The binder covers a mostly helical surface of an acyl carrier protein from Legionellaceae, where glutamates surround a patch of nonpolar side chains. It is a nanobody of 123 residues, and it reaches this surface with all three CDR loops and part of its framework. All structures and binding outcomes here are computed, and none has been measured.

Target sequence: MKITDEELKKIISKLSGSKADDIQDDTALIEDLHLDSLKIVELLAILSEEYQLEVSEEDAMNFHTYKDLYDFTQA

Starting nanobody: EVQLLESGGGEVQPGGSLRLSCAASGFTISTAFMSWYRQAPGKQREWVSTIFTVGYLSYAESVKGRFTISRDNAKNTLYLQMSSLRAEDTAVYYCARKDFTGRPSGLEYKVVWGQGTLVTVKP

Predicted structure:
């Protein structure tokens, strides 16, 4: 049920074009991965459909790093 | 005008295979979230699979490893390759275009549906 670290990094890699292996806990979603608002929305759609995880746009604005997002998916 | 036309449904034996097609017109298929849904008699329409604009593929747990979604951008056509079919896969299968960016309120989107194609898995 819960998304794994490996699975989440694969999704982000597909959206950002970055290699999954280059994504670290402190990797900044916007500054390092260049995920714009449209890419963030696509990420949320994948999480909603595949993992039934509902994330509001306001919640997503509070995610600065990969770790912020990953911790949210685990709560 | 956006239109989706499914084909490829039919009768098949358990363990058999079918390939569903969804011919799209009025838009470029690679620019949208394209999904397959299915509806069995007496049940709610359920999500089966999505191909996202970047090519990420997602599947419902019940079909993982048996179904493969793909698209042919040159033919503007979405596919669902179904294998190892079971009786519980019997349903009308619908192609769907999800216009995610057409709504101001976040994750809401408009769905354009096809007419559906019937898949029957017989004992």
């Amino acid at each position: 049920m819960k998304i794994t670290d490996e699975e989440l990094k694969k999704i982000i890699s597909k959206l950002s074009g970055s290699k999954a292996d280059d994504i670290q806990d402190d990797t900044a979603l916007i500054e390092d991965l260049h995920l714009d608002s449209l890419k963030i929305v696509e990420l949320l759609a994948i999480l909603s459909e595949e993992y039934q995880l509902e994330v509001s746009e306001e919640d997503a604005m509070n995610f600065h790093t990969y770790k912020d997002l990953y911790d949210f998916t685990q709560a | 005008e956006v239109q989706l036309l499914e084909s490829g449904g039919g009768e098949v034996q358990p363990g058999g295979s079918l390939r569903l097609s969804c011919a799209a017109s009025g838009f470029t298929i690679s620019t949208a979230f394209m999904s397959w849904y299915r509806q069995a008699p007496g049940k709610q329409r359920e999500w089966v699979s999505t191909i996202f604009t970047v090519g990420y593929l997602s599947y419902a747990e019940s079909v993982k490893g048996r179904f493969t979604i793909s698209r042919d951008n040159a033919k503007n056509t979405l596919y669902l390759q179904m294998s190892s079919l079971r009786a519980e896969d019997t349903a009308v299968y619908y192609c769907a275009r999800k216009d995610f960016t057409g709504r101001p309120s976040g994750l809401e989107y408009k769905v354009v549906w096809g007419q559906g194609t019937l898949v029957t898995v017989k004992p």

Numbering is sequential along each chain and follows no antibody scheme. Residues belong to the binder unless marked as the target's. Each step makes replacements in the running best, initially the starting nanobody.

## Step 1: T53N

Problem: T53 in CDR2 hydrogen bonds to target E42 through both backbone and side chain. Can you tell me whether T53N improves or worsens binding?

Solution: Neither; it looks neutral in the prediction. N53 keeps the backbone bond and loses the side-chain bond, while the backbone of V54 gains one to target E42, which may compensate. The running best keeps T53.

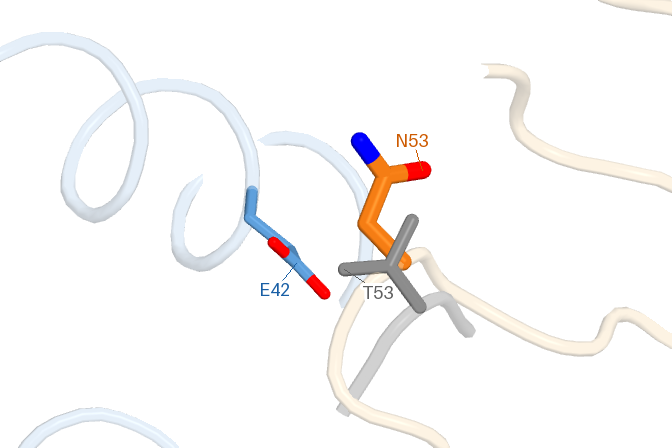
T53N is shown beside target E42, with the old side chain in gray, the new one in orange and the target residue in blue. Only one of the repeated predictions is pictured each time, with dashes for its possible hydrogen bonds; the discussion ignores those that don't recur across predictions.

## Step 2: E108S+K110G

Problem: E108 and K110 in CDR3 make no lasting contact with the target. Would you be able to tell me whether E108S+K110G damages the interface?

Solution: No, predicted binding holds. S108 and G110 do not engage the target either, so the original charges probably contribute little to the interface. Neither replacement is carried forward.

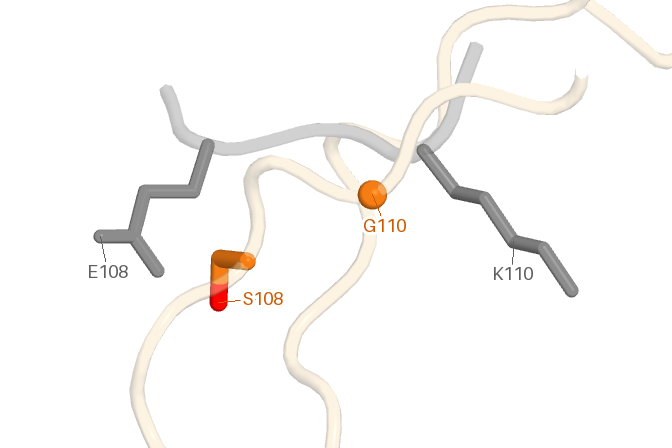
E108S+K110G is shown with no target residue near enough to draw.

## Step 3: F52H

Problem: F52 in CDR2 rests against target E42, A45 and I46. Statement: F52H would impair recognition of the target. True?

Solution: True, recognition is predicted to be impaired, and F52 stays. The variant cannot be placed reliably on the target, so its contacts are unknown. Histidine's smaller, more polar ring probably covers this largely nonpolar patch less well.

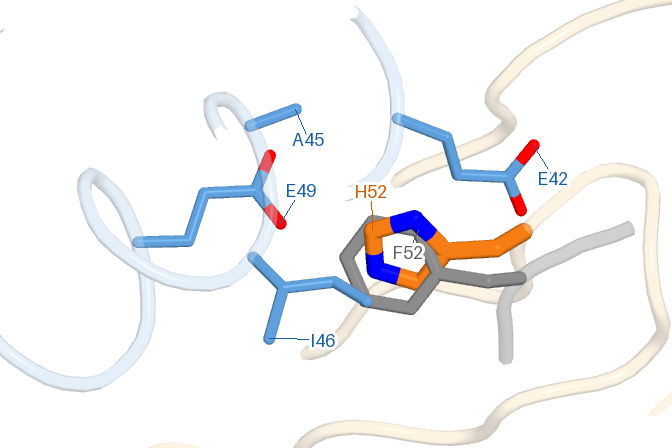
F52H is shown with target E42, A45, I46 and E49.

## Step 4: V54H

Problem: V54 in CDR2 lies against target E42. Is complex formation favoured or disfavoured by V54H?

Solution: Strongly disfavoured in the prediction, so V54 remains. No dependable bound arrangement emerges. One possible reason is that a histidine ring is too bulky where the loop passes close to the target helices.

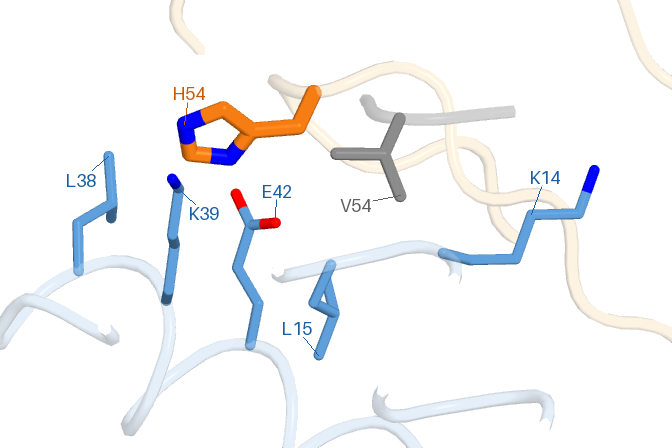
V54H is shown with target K14, L15, L38, K39 and E42.

## Step 5: T50V

Problem: T50 in CDR2 hydrogen bonds to target E49. What's the binding outcome of T50V?

Solution: A large predicted reduction, and T50 is retained. The variant's placement is uncertain. Valine has nearly the shape of threonine but lacks its hydroxyl, so it likely leaves the target carboxylate facing a methyl group in place of a hydrogen-bond donor.

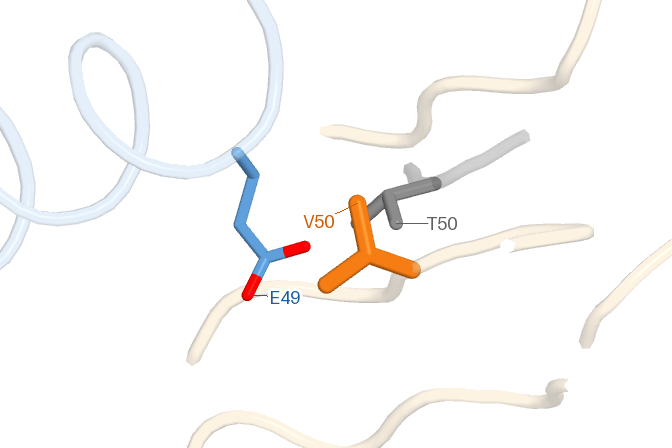
T50V is shown beside target E49.

## Step 6: K98R

Problem: K98 in CDR3 forms a salt bridge with target E49. Does K98R improve or worsen binding?

Solution: It worsens predicted binding, and K98 stays. There is no trustworthy structure to show why. Arginine preserves the positive charge, which suggests that geometry also matters: its broad guanidinium group may fit less well than lysine's compact amine.

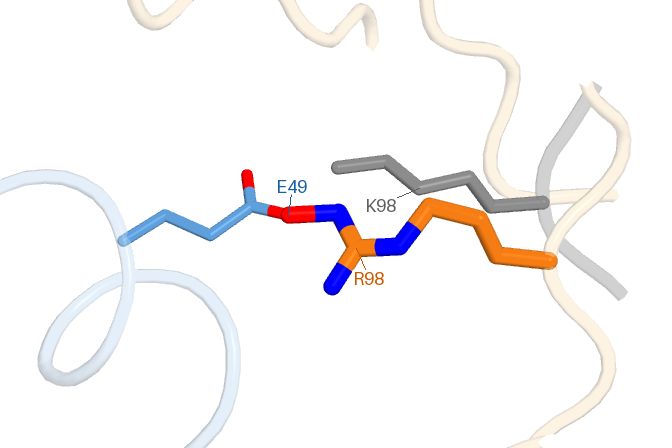
K98R is shown beside target E49.

## Step 7: G102L

Problem: G102 in CDR3 has no consistent contact with the target. Would you be able to tell me whether G102L damages the interface?

Solution: No, it is expected to benefit binding, and G102L joins the running best. L102 settles against target L44 and E57. Elsewhere, L107 gains a backbone-to-backbone hydrogen bond with target V55, F100 meets target E49, and the V54 backbone bonds to target E42. The added side chain probably covers exposed surface and helps seat the loop.

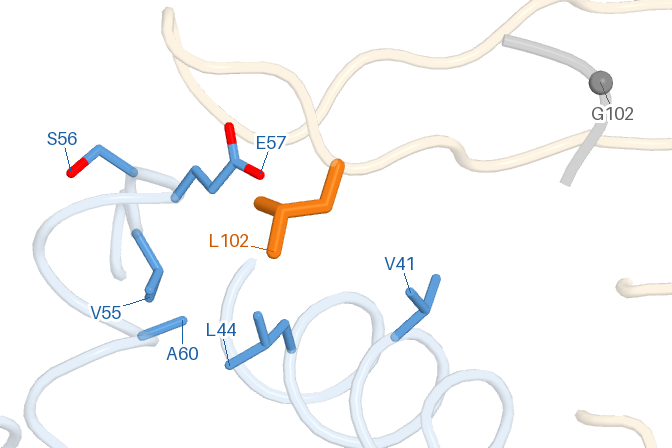
G102L is shown with target V41, L44, V55, S56, E57 and A60, the old binder overlaid on the new pose.

## Step 8: G55L

Problem: G55 in CDR2 only grazes target K14. Statement: G55L would impair recognition of the target. True?

Solution: True, modelled recognition is severely impaired, and G55 remains. The variant has no reliable placement, and glycine's faint contact does not explain so large a loss. The loop may need a backbone shape that glycine adopts easily, or may lack room for a side chain.

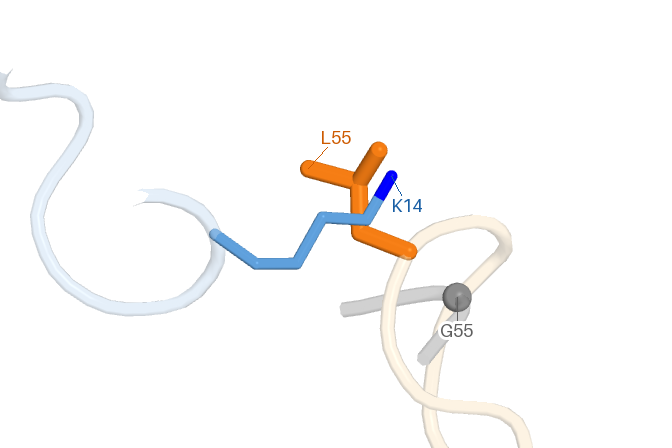
G55L is shown near target K14, the variant overlaid on the earlier design's pose.

## Step 9: T50R

Problem: T50 offers its small hydroxyl group to target E49. Is complex formation favoured or disfavoured by T50R?

Solution: Heavily disfavoured, the prediction says, so T50 stays. No convincing complex is found. Although arginine could in principle pair with glutamate, it is probably too long for this space. Together with T50V, this suggests that the position needs both small size and a hydrogen-bond donor.

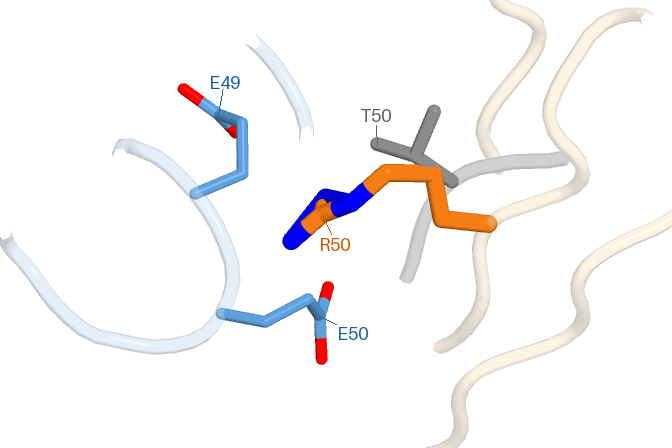
T50R is shown with target E49 and E50.

## Step 10: F52L+Y56F

Problem: In CDR2, F52 covers target E42, A45 and I46, while Y56 touches target I11, K14, I46 and E50 and hydrogen bonds to the last. What's the binding outcome of F52L+Y56F?

Solution: A large reduction in computed binding, and neither replacement is kept. The new contacts cannot be read with confidence. Losing the flat ring at 52, the hydroxyl at 56 or both could be responsible; this step cannot separate them.

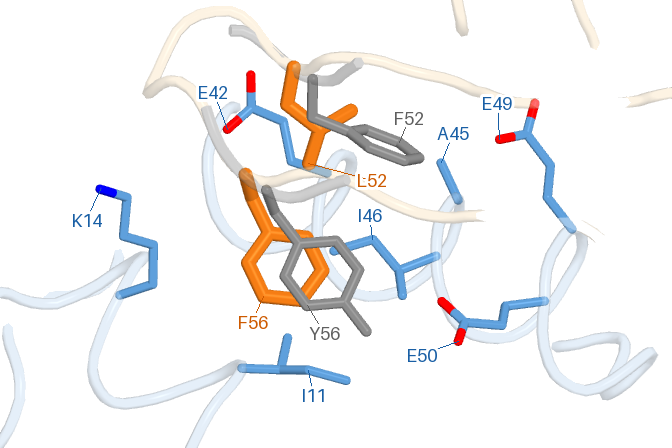
F52L+Y56F is shown with target I11, K14, E42, A45, I46, E49 and E50.

## Step 11: V54S

Problem: V54 now touches target L15, K39 and E42, and its backbone hydrogen bonds to that glutamate. Can you tell me whether V54S improves or worsens binding?

Solution: It improves predicted binding and enters the running best. S54 keeps the backbone bond and adds a side-chain bond to target E42, although valine's packing and the backbone bond from T53 to that glutamate disappear. A small donor seems to suit this spot better than nonpolar valine or bulky histidine.

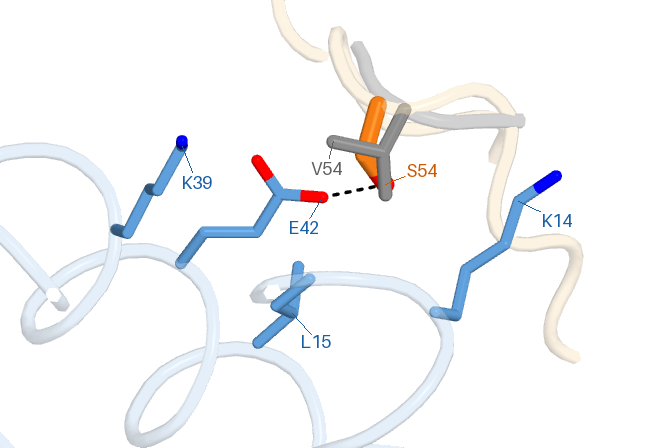
V54S is shown with target K14, L15, K39 and E42.

## Step 12: F52Y

Problem: The ring of F52 still lies across target E42, A45 and I46. Would you be able to tell me whether F52Y damages the interface?

Solution: No, binding is predicted to benefit, and F52Y is carried forward. Y52 preserves the packing and adds a hydrogen bond to target E49, while S58 gains one to target E50. Tyrosine likely suits the site because it keeps the six-membered ring, which histidine and leucine lack, and extends a hydroxyl to the patch's acidic edge.

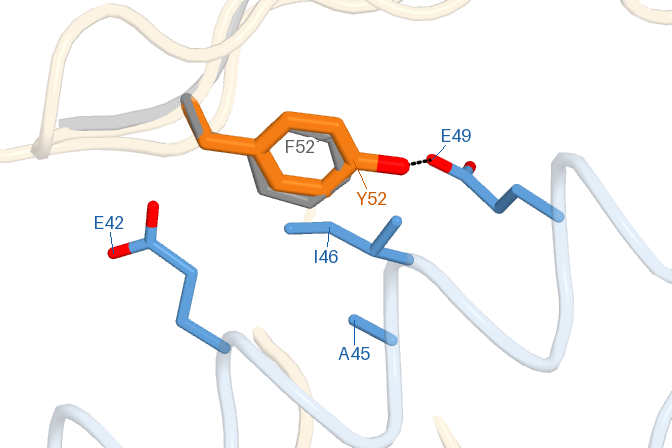
F52Y is shown with target E42, A45, I46 and E49.

## Step 13: G55Q+F100S

Problem: G55 brushes target K14, and F100 in CDR3 leans on target A45 and E49. Statement: G55Q+F100S would impair recognition. True?

Solution: True, predicted recognition is greatly impaired, and the running best is unchanged. The binder shifts, Q55 finds no stable partner and S100 only skims target V41. The hydrogen bond from S58 to target E50 is lost, as is a backbone bond between R103 and target E57. A strained CDR2, lost nonpolar contact in CDR3 or both may be the cause.

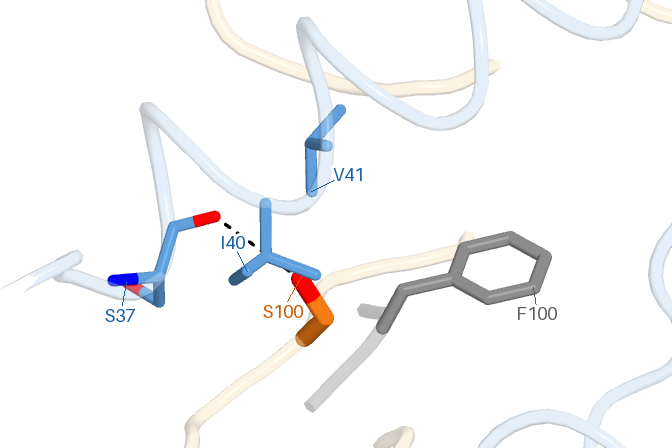
F100S is shown with target S37, I40 and V41, the old binder overlaid on the new pose.

## Step 14: L102R

Problem: L102 sits against target L44, S56 and E57. Is complex formation favoured or disfavoured by L102R?

Solution: Neither; modelled formation is about the same, so L102 stays. R102 forms a salt bridge with target E57, and both it and F33 touch target V41. Leucine's packing and the R103 backbone bond to target E57 are lost, so gains and losses plausibly cancel.

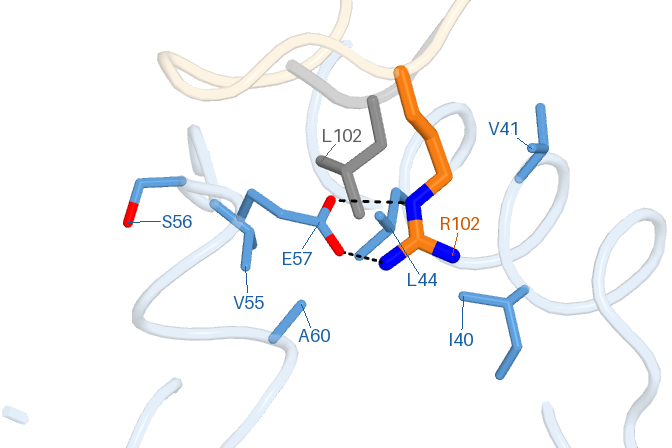
L102R is shown with target I40, V41, L44, V55, S56, E57 and A60.

## Step 15: K98Y

Problem: K98 pairs its positive charge with target E49. What's the binding outcome of K98Y?

Solution: A large predicted reduction, and K98 is retained. The bound arrangement is unresolved. Tyrosine cannot form the salt bridge, and its rigid ring may crowd the other binder residues gathered around that glutamate.

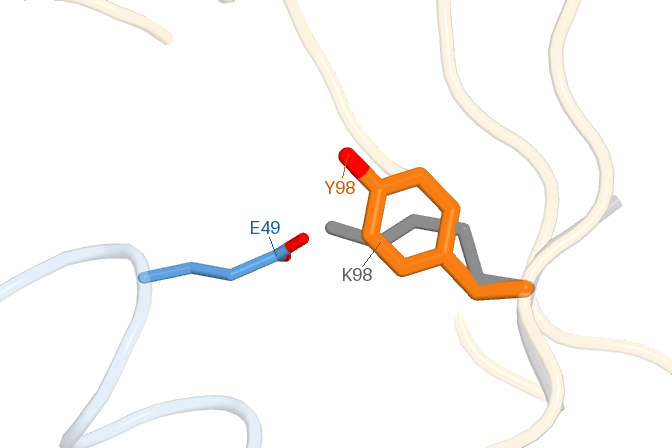
K98Y is shown beside target E49.

## Step 16: Y56F

Problem: Y56 nestles against target I11, K14 and I46 and hydrogen bonds to target E50. Does Y56F alone improve or worsen binding?

Solution: Neither; it is predicted to be neutral, and the running best keeps Y56. F56 loses the hydrogen bond but keeps the packing, so the ring appears to matter more than the hydroxyl. This points toward F52L as the cause of the loss in step 10, although the surrounding loop has since changed.

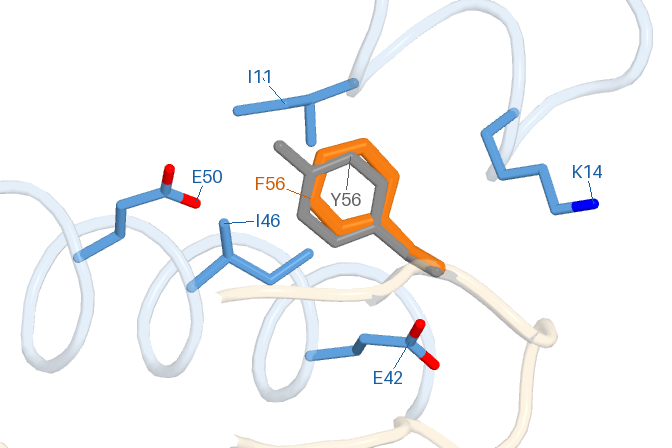
Y56F is shown with target I11, K14, E42, I46 and E50.

## Step 17: F33Y+F100V

Problem: F33 in CDR1 contacts target E42 and A45, and F100 contacts target A45 and E49. Would you be able to tell me whether F33Y+F100V damages the interface?

Solution: No, it is expected to benefit binding, and both replacements join the running best. Y33 retains the packing and adds a hydrogen bond to the backbone of target E42. V100 rests on target V41, while R103 loses its backbone bond to target E57. The new bond and the relocated nonpolar contact may each help, but neither replacement is tested alone.

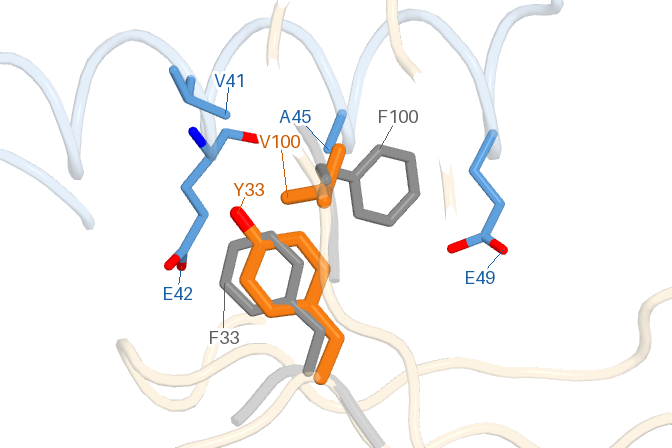
F33Y+F100V is shown with target V41, E42, A45 and E49.

## What this target wants

The overall best design carries F33Y+F52Y+V54S+F100V+G102L. Its predicted binding is far better than that of the start, and its interface is modelled with confidence.

Final nanobody: EVQLLESGGGEVQPGGSLRLSCAASGFTISTAYMSWYRQAPGKQREWVSTIYTSGYLSYAESVKGRFTISRDNAKNTLYLQMSSLRAEDTAVYYCARKDVTLRPSGLEYKVVWGQGTLVTVKP

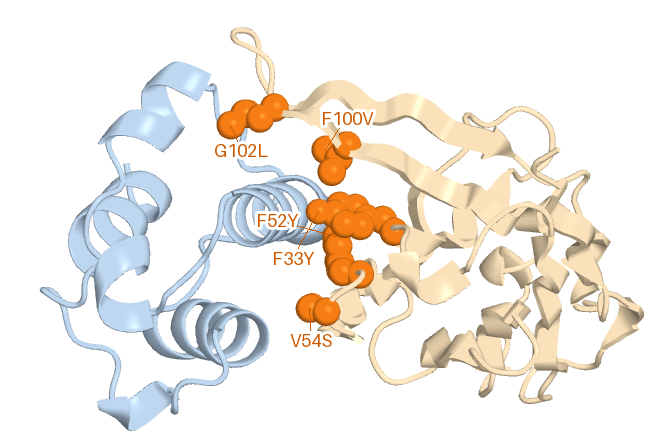
The whole final complex is shown with the target in pale blue, the binder in pale orange and the side chains that differ from the start as orange spheres.

The predictions favour well-fitted hydrogen-bond donors around the target's glutamates. Target E49 takes bonds from W47, T50 and Y52 and a salt bridge from K98. Target E42 is met by the small hydroxyl residues T53 and S54, and target E50 pairs with framework K64.

On the nonpolar surface, they favour aromatic rings at 33, 52 and 56 around target A45 and I46, with a hydroxyl useful at 52 and dispensable at 56. In CDR3, V100, L102 and L107 cover target V41 and L44. Leucine at 102 is preferred to glycine, and arginine serves about as well as leucine.

The predictions argue against valine or arginine at 50, histidine at 52 or 54, a large side chain at 55, and arginine or tyrosine at 98. Positive charge alone seems insufficient on this acidic surface: the favoured side chains also fit the space beside their partners.